The starting design was a 126-residue nanobody that sat on a CRM domain-containing protein from Lachnospiraceae, holding it almost entirely through CDR3. Nothing was assayed: the structures and all effects on binding were predicted by a model.

Target: MKSYIADSKMRARIRSAAQSIDPVLSIGKNALTPEFTHSVEEYMEKHEIMKINVLKNCDEDLRELGNTIAERSNTELVQIIGRKIVLYKPAKEEKNRAF

Starting nanobody: QVQLVESGGGLVQAGGSLRLSCAASGRSISKDDVGWYRQAPGKQRELVAAIDNEGITYYGDFVKGRFTISRGNAKNTVYLQMNSLSVEDTAVYYCAAQRGFGEGGGPVPEEDYFYWGQGTQVTVSS

The two are predicted to dock like this:
């Protein structure tokens, strides 16, 4: 249970950057499959912030959903904005990290 | 991340047919949810047809069997075949896409599409 985010100032910077990021995928009911997790992992290999849209016809608890996604994909849940889930994972090489 | 370009619109006589194409670039949309929407002047944009990530299709009530949505995966393209056109079908037609996971209980809501084309005009004359 290690946090990638060092402090509240870092978290605020990530949240600010996330406001301009468009979602890259959506999830509906029963979306948490190995294929979905793999797609998150692949995206996060090349990006530090990911925004996921939760379809309006999905009635799951967004915080529970976001926490589960983060745990399975080894990312960190940064925030939930409306029906969007924001994830963070630092670039592997420190020189490439924006945060 | 993906650009959508509609084509195939134009002027057609009532009772005629058109085939619209939505060509994607930037990545494959073969597993995307894709929808066709239309907007006539002064009206709200409305769903015409959609095809989800599993290939299930949906149509607006006004279509009444006249239109067919399909995928041309080899060309990274989604089509809308429009038959028996009438003046009420005159509108700008937009293609929209988003990558979805999980079970769909119906068409993806309009507000959940991330990518939109610029639209193609369809004009049906009597």
């Amino acid at each position: 249970m290690k946090s990638y985010i060092a402090d509240s100032k870092m978290r605020a910077r990530i949240r600010s950057a996330a406001q301009s990021i468009d979602p890259v995928l959506s999830i509906g009911k029963n979306a948490l499959t190995p294929e979905f997790t793999h797609s998150v992992e692949e995206y996060m290999e090349k990006h530090e912030i990911m925004k996921i849209n939760v379809l309006k016809n999905c009635d799951e608890d967004l915080r529970e959903l976001g926490n589960t996604i983060a745990e399975r994909s080894n990312t960190e849940l940064v925030q939930i904005i409306g029906r969007k889930i924001v994830l963070y994972k630092p670039a592997k090489e420190e020189k490439n990290r924006a945060f | 991340q993906v650009q959508l370009v509609e084509s195939g619109g134009g002027l057609v006589q009532a009772g005629g047919s058109l085939r619209l194409s939505c060509a994607a670039s930037g990545r494959s949309i073969s597993k995307d949810d894709v929808g066709w929407y239309r907007q006539a002047p002064g009206k709200q944009r409305e769903l015409v047809a959609a095809i989800d990530n599993e290939g299930i299709t949906y149509y607006g009530d006004f279509v009444k069997g006249r239109f067919t949505i399909s995928r041309g995966n080899a060309k990274n393209t989604v089509y809308l075949q429009m038959n028996s056109l009438s003046v009420e079908d005159t509108a700008v037609y937009y293609c929209a896409a988003q990558r979805g996971f999980g079970e769909g209980g119906g068409p993806v809501p309009e507000e959940d599409y991330f990518y939109w084309g610029q639209g193609t005009q369809v004009t049906v004359s009597s």

Numbering runs sequentially along each chain, with no antibody scheme. The backbones of binder R99, F101 and E103 hydrogen-bonded along target S26, G28 and K29, a strand and the loop after it. Binder Q98 also bonded to target S26, while the F101 ring lay between target L25 and the helix carrying E35, F36 and S39. Binder K31 and R99 formed salt bridges with target E35. Further along, binder E111 paired with target K56, D112 met target N53 and L55, and F114 rested on target P23, V24, L25 and N53.

The first mutant, G100V in CDR3, was a large predicted improvement and became the running best. Glycine had only grazed target S26, valine only grazed S26 and L55, and binder F114 came away from target V24 and L25, so the contacts did not explain the gain. A branched residue may have steadied the extended backbone that paired with the target strand.

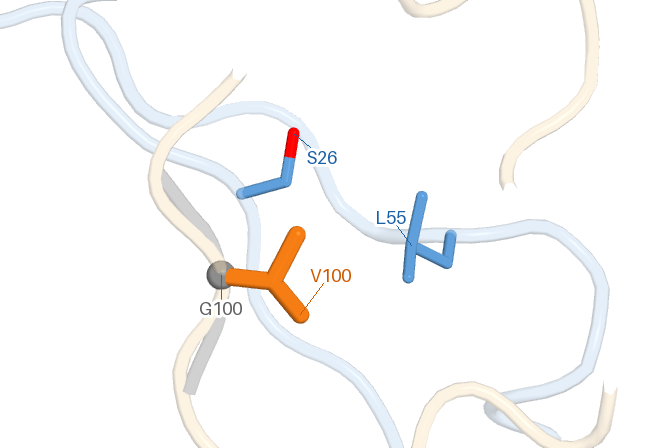
G100V beside target S26 and L55, with the old side chain gray, the new one orange and target residues blue. Each close-up shows one of several predicted models, with close polar atoms joined by dashes; the text goes by what most predictions agree on, which may be fewer bonds.

Following F101W, the complex was predicted to be less stable, so phenylalanine stayed. Tryptophan touched the same target residues and kept the backbone bonds, but binder K31 and R99 lost their salt bridges to target E35. The larger ring may have fitted awkwardly against the helix.

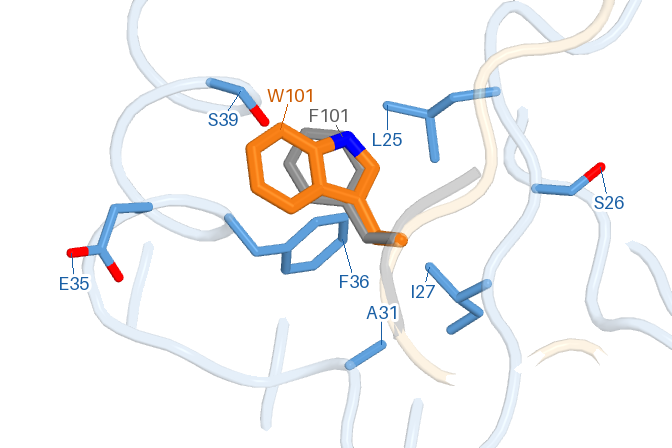
F101W among target L25, E35, F36 and S39.

For G104T/F114L, the predicted call was little change in binding, and neither mutation was kept. T104 retained the backbone bond to target N57 and added packing against L55, while L114 traded target P23, N53 and K84 for D22. Binder V100 settled onto target S26, and E111 lost its salt bridge to target K56. Gains and losses may have cancelled.

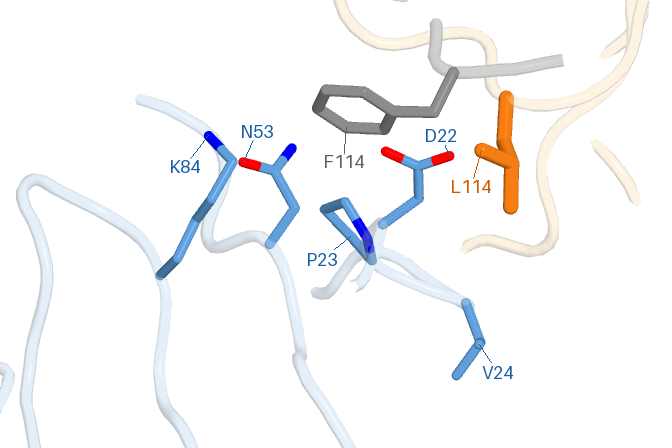
F114L near target D22, P23, N53 and K84.

F101S amounted to a large predicted setback. Serine kept the backbone bonds, but its side chain reached only target F36, leaving L25, E35 and S39 behind. The salt bridges to target E35 went too. A small polar group was probably a poor filler for this largely hydrophobic site.

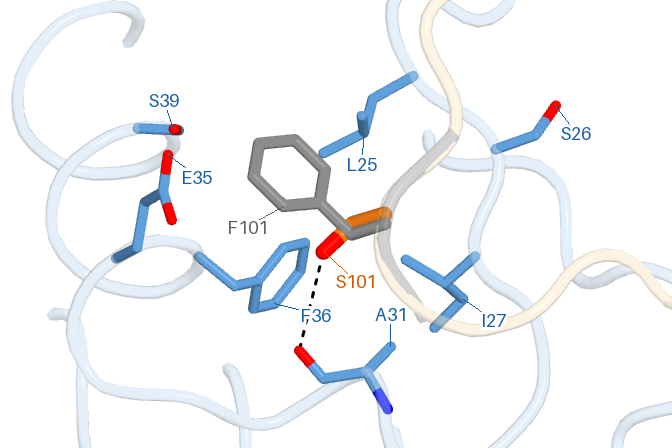
F101S with target L25, E35, F36 and S39.

With F101M/G104T/F114Y, the modelled complex was more stable, and this became the running best. Methionine, hydrophobic but flexible, kept the backbone bonds and covered target L25, E35 and F36, though not S39. T104 leaned on target L55, and Y114 added contact with target D22 and a hydrogen bond to K84. Elsewhere, binder V100 packed against target S26 and E103 bonded to target N30. No mutation could be credited alone. Binder R99 lost its salt bridge to target E35, which suggested that this pairing was dispensable.

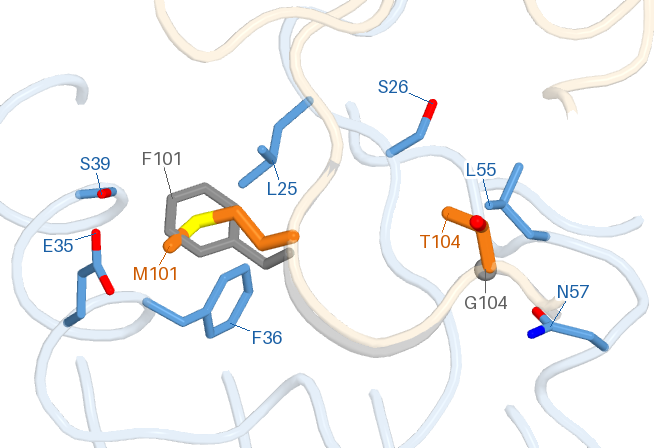
F101M and G104T with target L25, E35, F36, L55 and N57.

Next came R99D/G102D/Y115W, predicted to reduce binding sharply. R99 had lain against target L25 and paired with the S26 backbone, G102 had skimmed the target loop from G28 to A31, and Y115 had bonded to the backbone of target P23. The mutant could not be placed reliably, so its contacts were unknown. Putting acidic residues near target E35 was one possible problem.

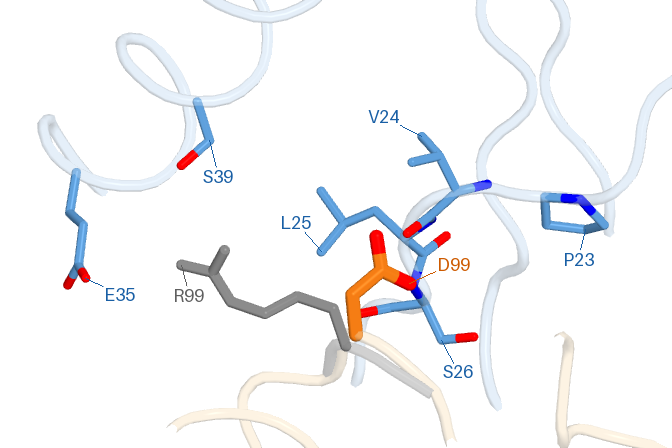
R99D, laid onto the earlier design's pose, near target L25, S26 and E35.

The computed verdict on Q98A was a large setback. Glutamine had hydrogen-bonded to target S26 and the backbone of P23, whereas alanine made no lasting contact. As a single mutation, it pointed to that long polar side chain as an anchor.

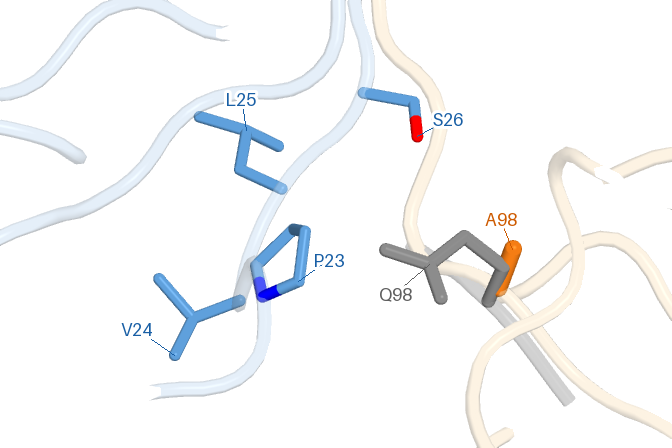
Q98A facing target P23, V24, L25 and S26.

After K31R/G102H/Y114M, the predicted complex was far less stable, with no dependable binding geometry. K31, in CDR1, had only brushed target E35, while Y114 had been well seated on target D22, P23, N53 and K84. Losing that ring could have hurt, as could crowding the target loop beside G102 with a histidine.

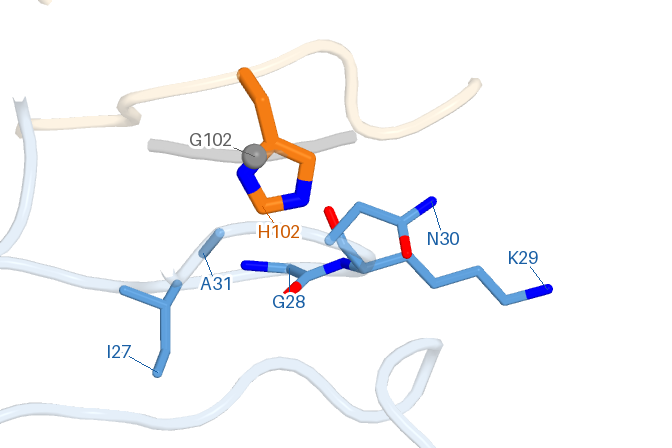
G102H, superposed on the earlier design's pose, by target G28, K29, N30 and A31.

The call on V100K/Y114I was much weaker predicted binding. It replaced the compact valine on target S26 with a long charged chain and removed the tyrosine that bonded to target K84. The model found no convincing placement, so the blame could not be divided.

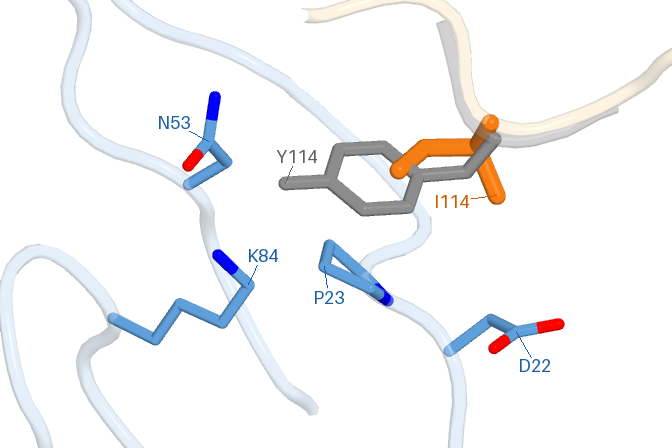
Y114I with target D22, P23, N53 and K84.

Y114V alone was a major setback in the prediction. Valine still touched target D22 and P23 but lost N53 and K84, hydrogen bond included. It was probably too short to span the patch that the ring had covered.

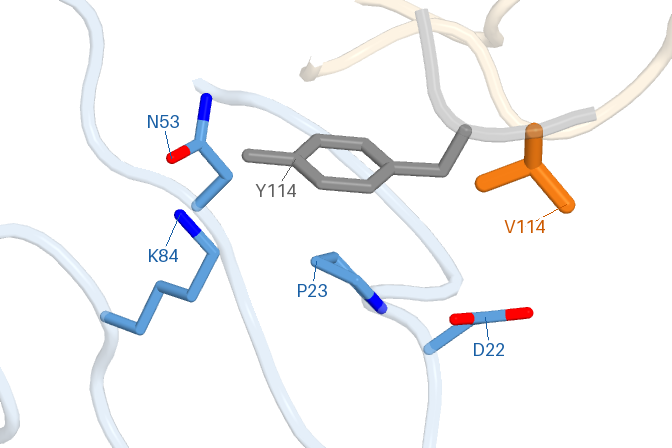
Y114V beside target D22, P23, N53 and K84.

Following V100Q/E103H/Y114L, the complex was expected to be far less stable. The mutations altered the residues facing target S26, the K29 and N30 loop, and the patch around P23, respectively, and the resulting pose was too uncertain to read. Leucine at 114 had been tolerated earlier alongside G104T, so it was not necessarily the culprit.

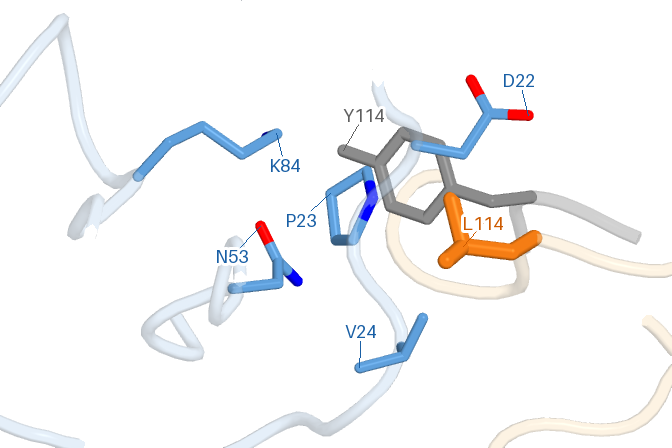
Y114L near target D22, P23, V24, N53 and K84.

For E103L/D112H/Y114M, the model called a steep drop in binding. L103 kept its backbone bonds but lost the hydrogen bond to target N30. H112 bonded to target S26 instead of N53, while packing against N53 and L55. M114 touched only target D22 and V24, and binder Y115 lost its bond to target P23. Several polar contacts had gone together, and any of them could have mattered.

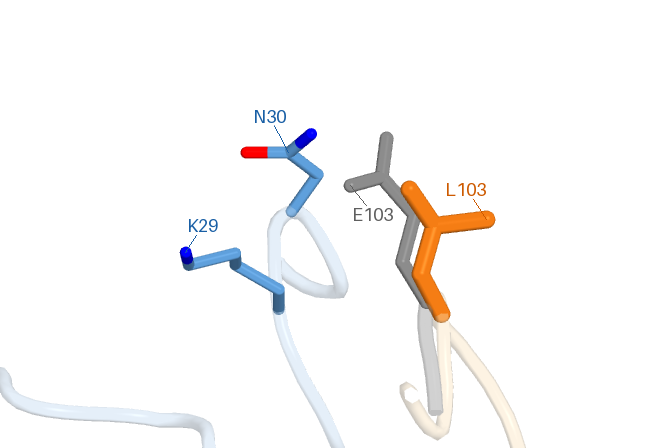
E103L next to target K29 and N30.

Q98I came out as a large predicted setback. Isoleucine packed against target V24 and L25 in place of glutamine's hydrogen bonds, and binder Y114 lost hold of target N53 and K84. Taken with Q98A, this suggested that position 98 needed hydrogen bonding, which hydrophobic bulk could not replace.

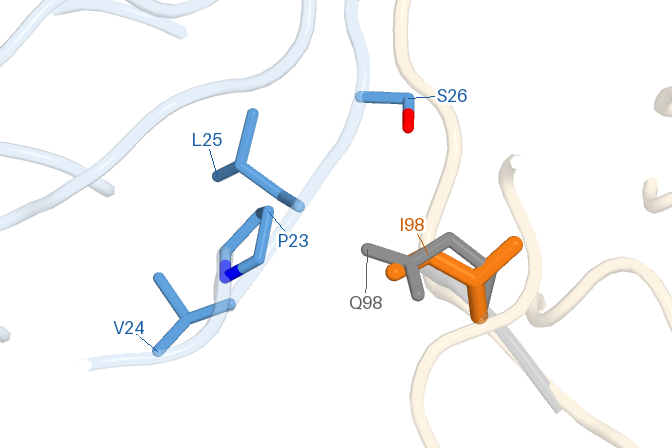
Q98I along target P23, V24, L25 and S26.

With Y114D, the computed complex was much less stable, and no trustworthy pose emerged. One might have expected aspartate to pair with target K84, but a short charged group probably could not replace a ring lying across target P23 and N53. Target D22 may also have repelled it.

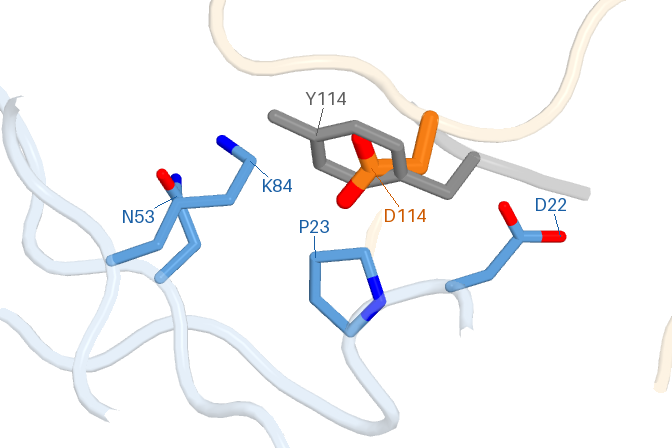
Y114D with target D22, P23, N53 and K84.

V108L/Y114F was predicted to enhance binding and became the running best. V108 had made no consistent contact, whereas the longer leucine reached target L55. F114, the starting residue again, kept target P23, N53 and K84 but gave up D22 and the hydrogen bond to K84. Binder Y115 gained packing on target D22 and P23, while V100 eased off target S26. The new leucine contact was a plausible source of the gain, though it was not isolated, and the tyrosine hydroxyl appeared unnecessary here.

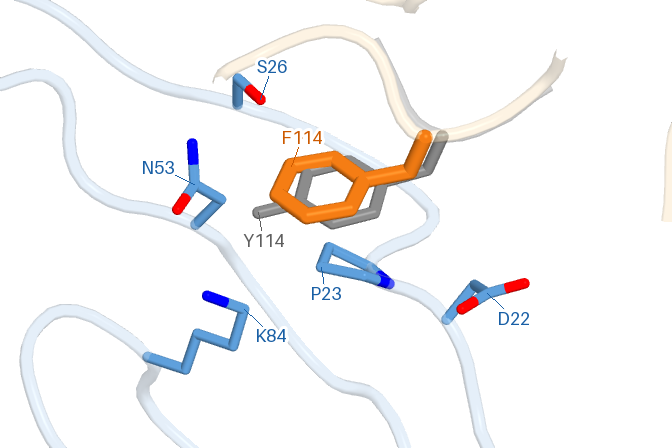
Y114F among target D22, P23, S26, N53 and K84.

The prediction for E103D/E111K/F114H was a large setback. D103 kept the hydrogen bonds but no longer packed against target K29, and H114 lost target K84. K111 gave up the salt bridge to target K56, putting a like charge in place of its partner. Binder Q98 also lost its bond to target P23. The charge reversal was a natural suspect, but it was never tried alone.

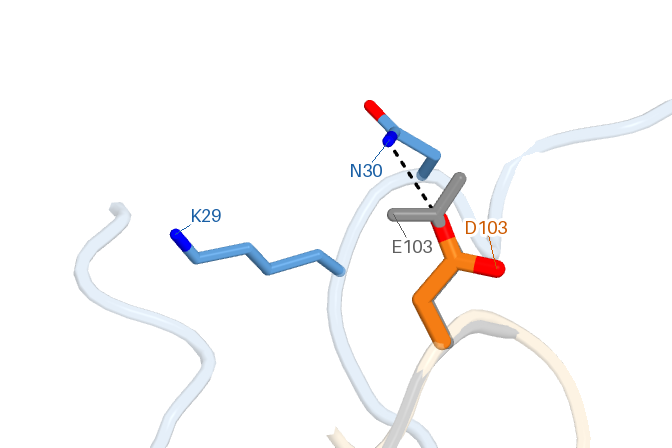
E103D beside target K29 and N30.

After R99L/E103N/D112M, the modelled complex was far less stable. L99 preserved arginine's contacts, and N103 lost only the packing on target K29. M112 touched target N53 but lost the hydrogen bond to it and the contact with L55. Nearby, binder E111 parted from target K56, and F114 from target N53 and K84. New packing on target D22, S26 and S39 apparently did not make up for this loosened end of CDR3.

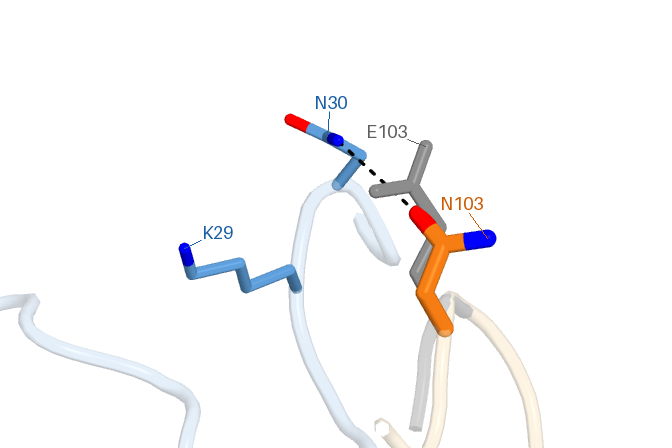
E103N with target K29 and N30.

T104R was predicted to do little to binding, so threonine stayed. Arginine kept the backbone bond to target N57 and lost the packing against L55. That packing seemed to matter little here, perhaps because binder L108 and D112 also covered target L55.

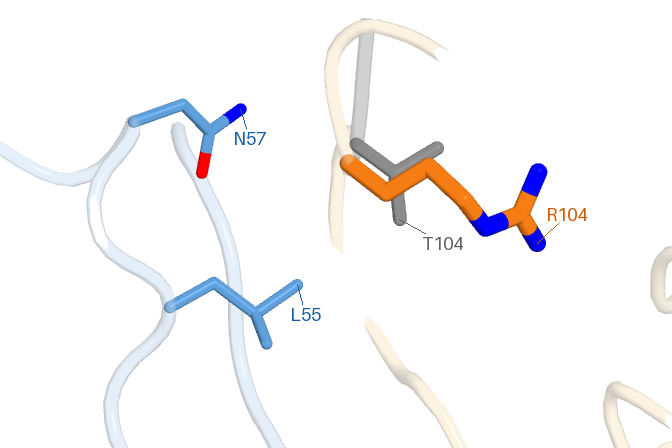
T104R near target L55 and N57.

E103A/T104D/L108P added up to a large predicted setback. A103 kept its backbone bonds but lost the packing on target K29 and the bond to N30. D104 only grazed target L55 and N57, and P108 lost L55. Binder Q98, F114 and Y115 also shed contacts with target P23, K84 and D22, respectively, which hinted at a wider shift of the loop, possibly from the proline.

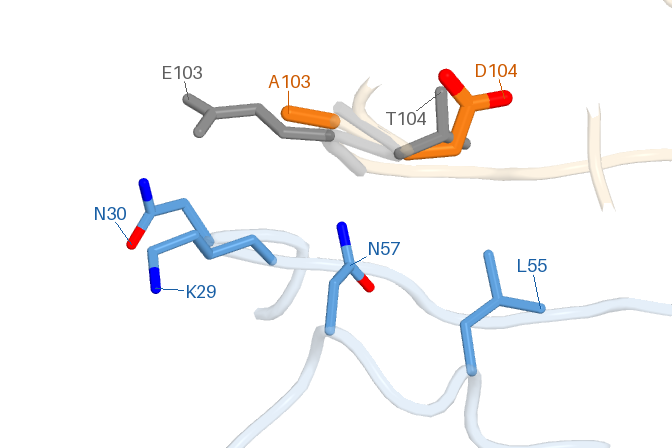
E103A and T104D with target K29, N30, L55 and N57.

The best design overall was the one left by V108L/Y114F, which differed from the start by G100V/F101M/G104T/V108L. Its predicted binding ranked far above that of the start, and its interface was modelled with confidence.

Final nanobody: QVQLVESGGGLVQAGGSLRLSCAASGRSISKDDVGWYRQAPGKQRELVAAIDNEGITYYGDFVKGRFTISRGNAKNTVYLQMNSLSVEDTAVYYCAAQRVMGETGGPLPEEDYFYWGQGTQVTVSS

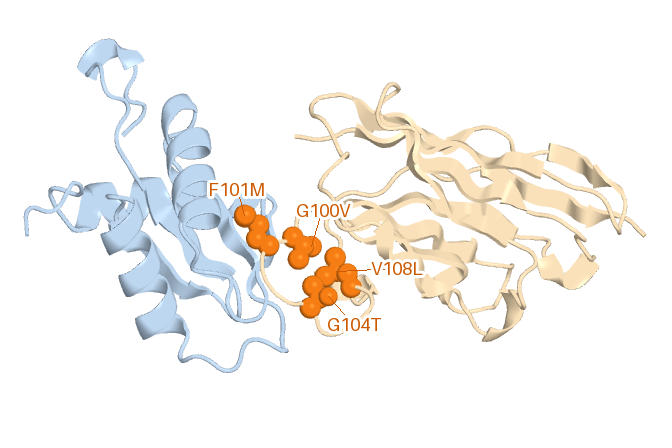
The whole final complex, with the target pale blue, the binder pale orange and the side chains that differ from the start as orange spheres.

For this target, the predictions favored a CDR3 whose backbone ran along target S26 to K29, with valine rather than glycine at binder position 100. They favored glutamine at 98, bonding to target P23 and S26, and methionine or phenylalanine at 101 to fill the space by target L25 and F36. At 114, phenylalanine or tyrosine best spanned target P23, N53 and K84. The top design also had leucine at 108 against target L55, and acidic E103, E111 and D112 facing target N30, K56 and N53, though these positions were only changed in combination. Position 104 looked more forgiving. The clearest things to avoid were nonpolar replacements at 98, a tiny polar or oversized side chain at 101, and a short or acidic one at 114.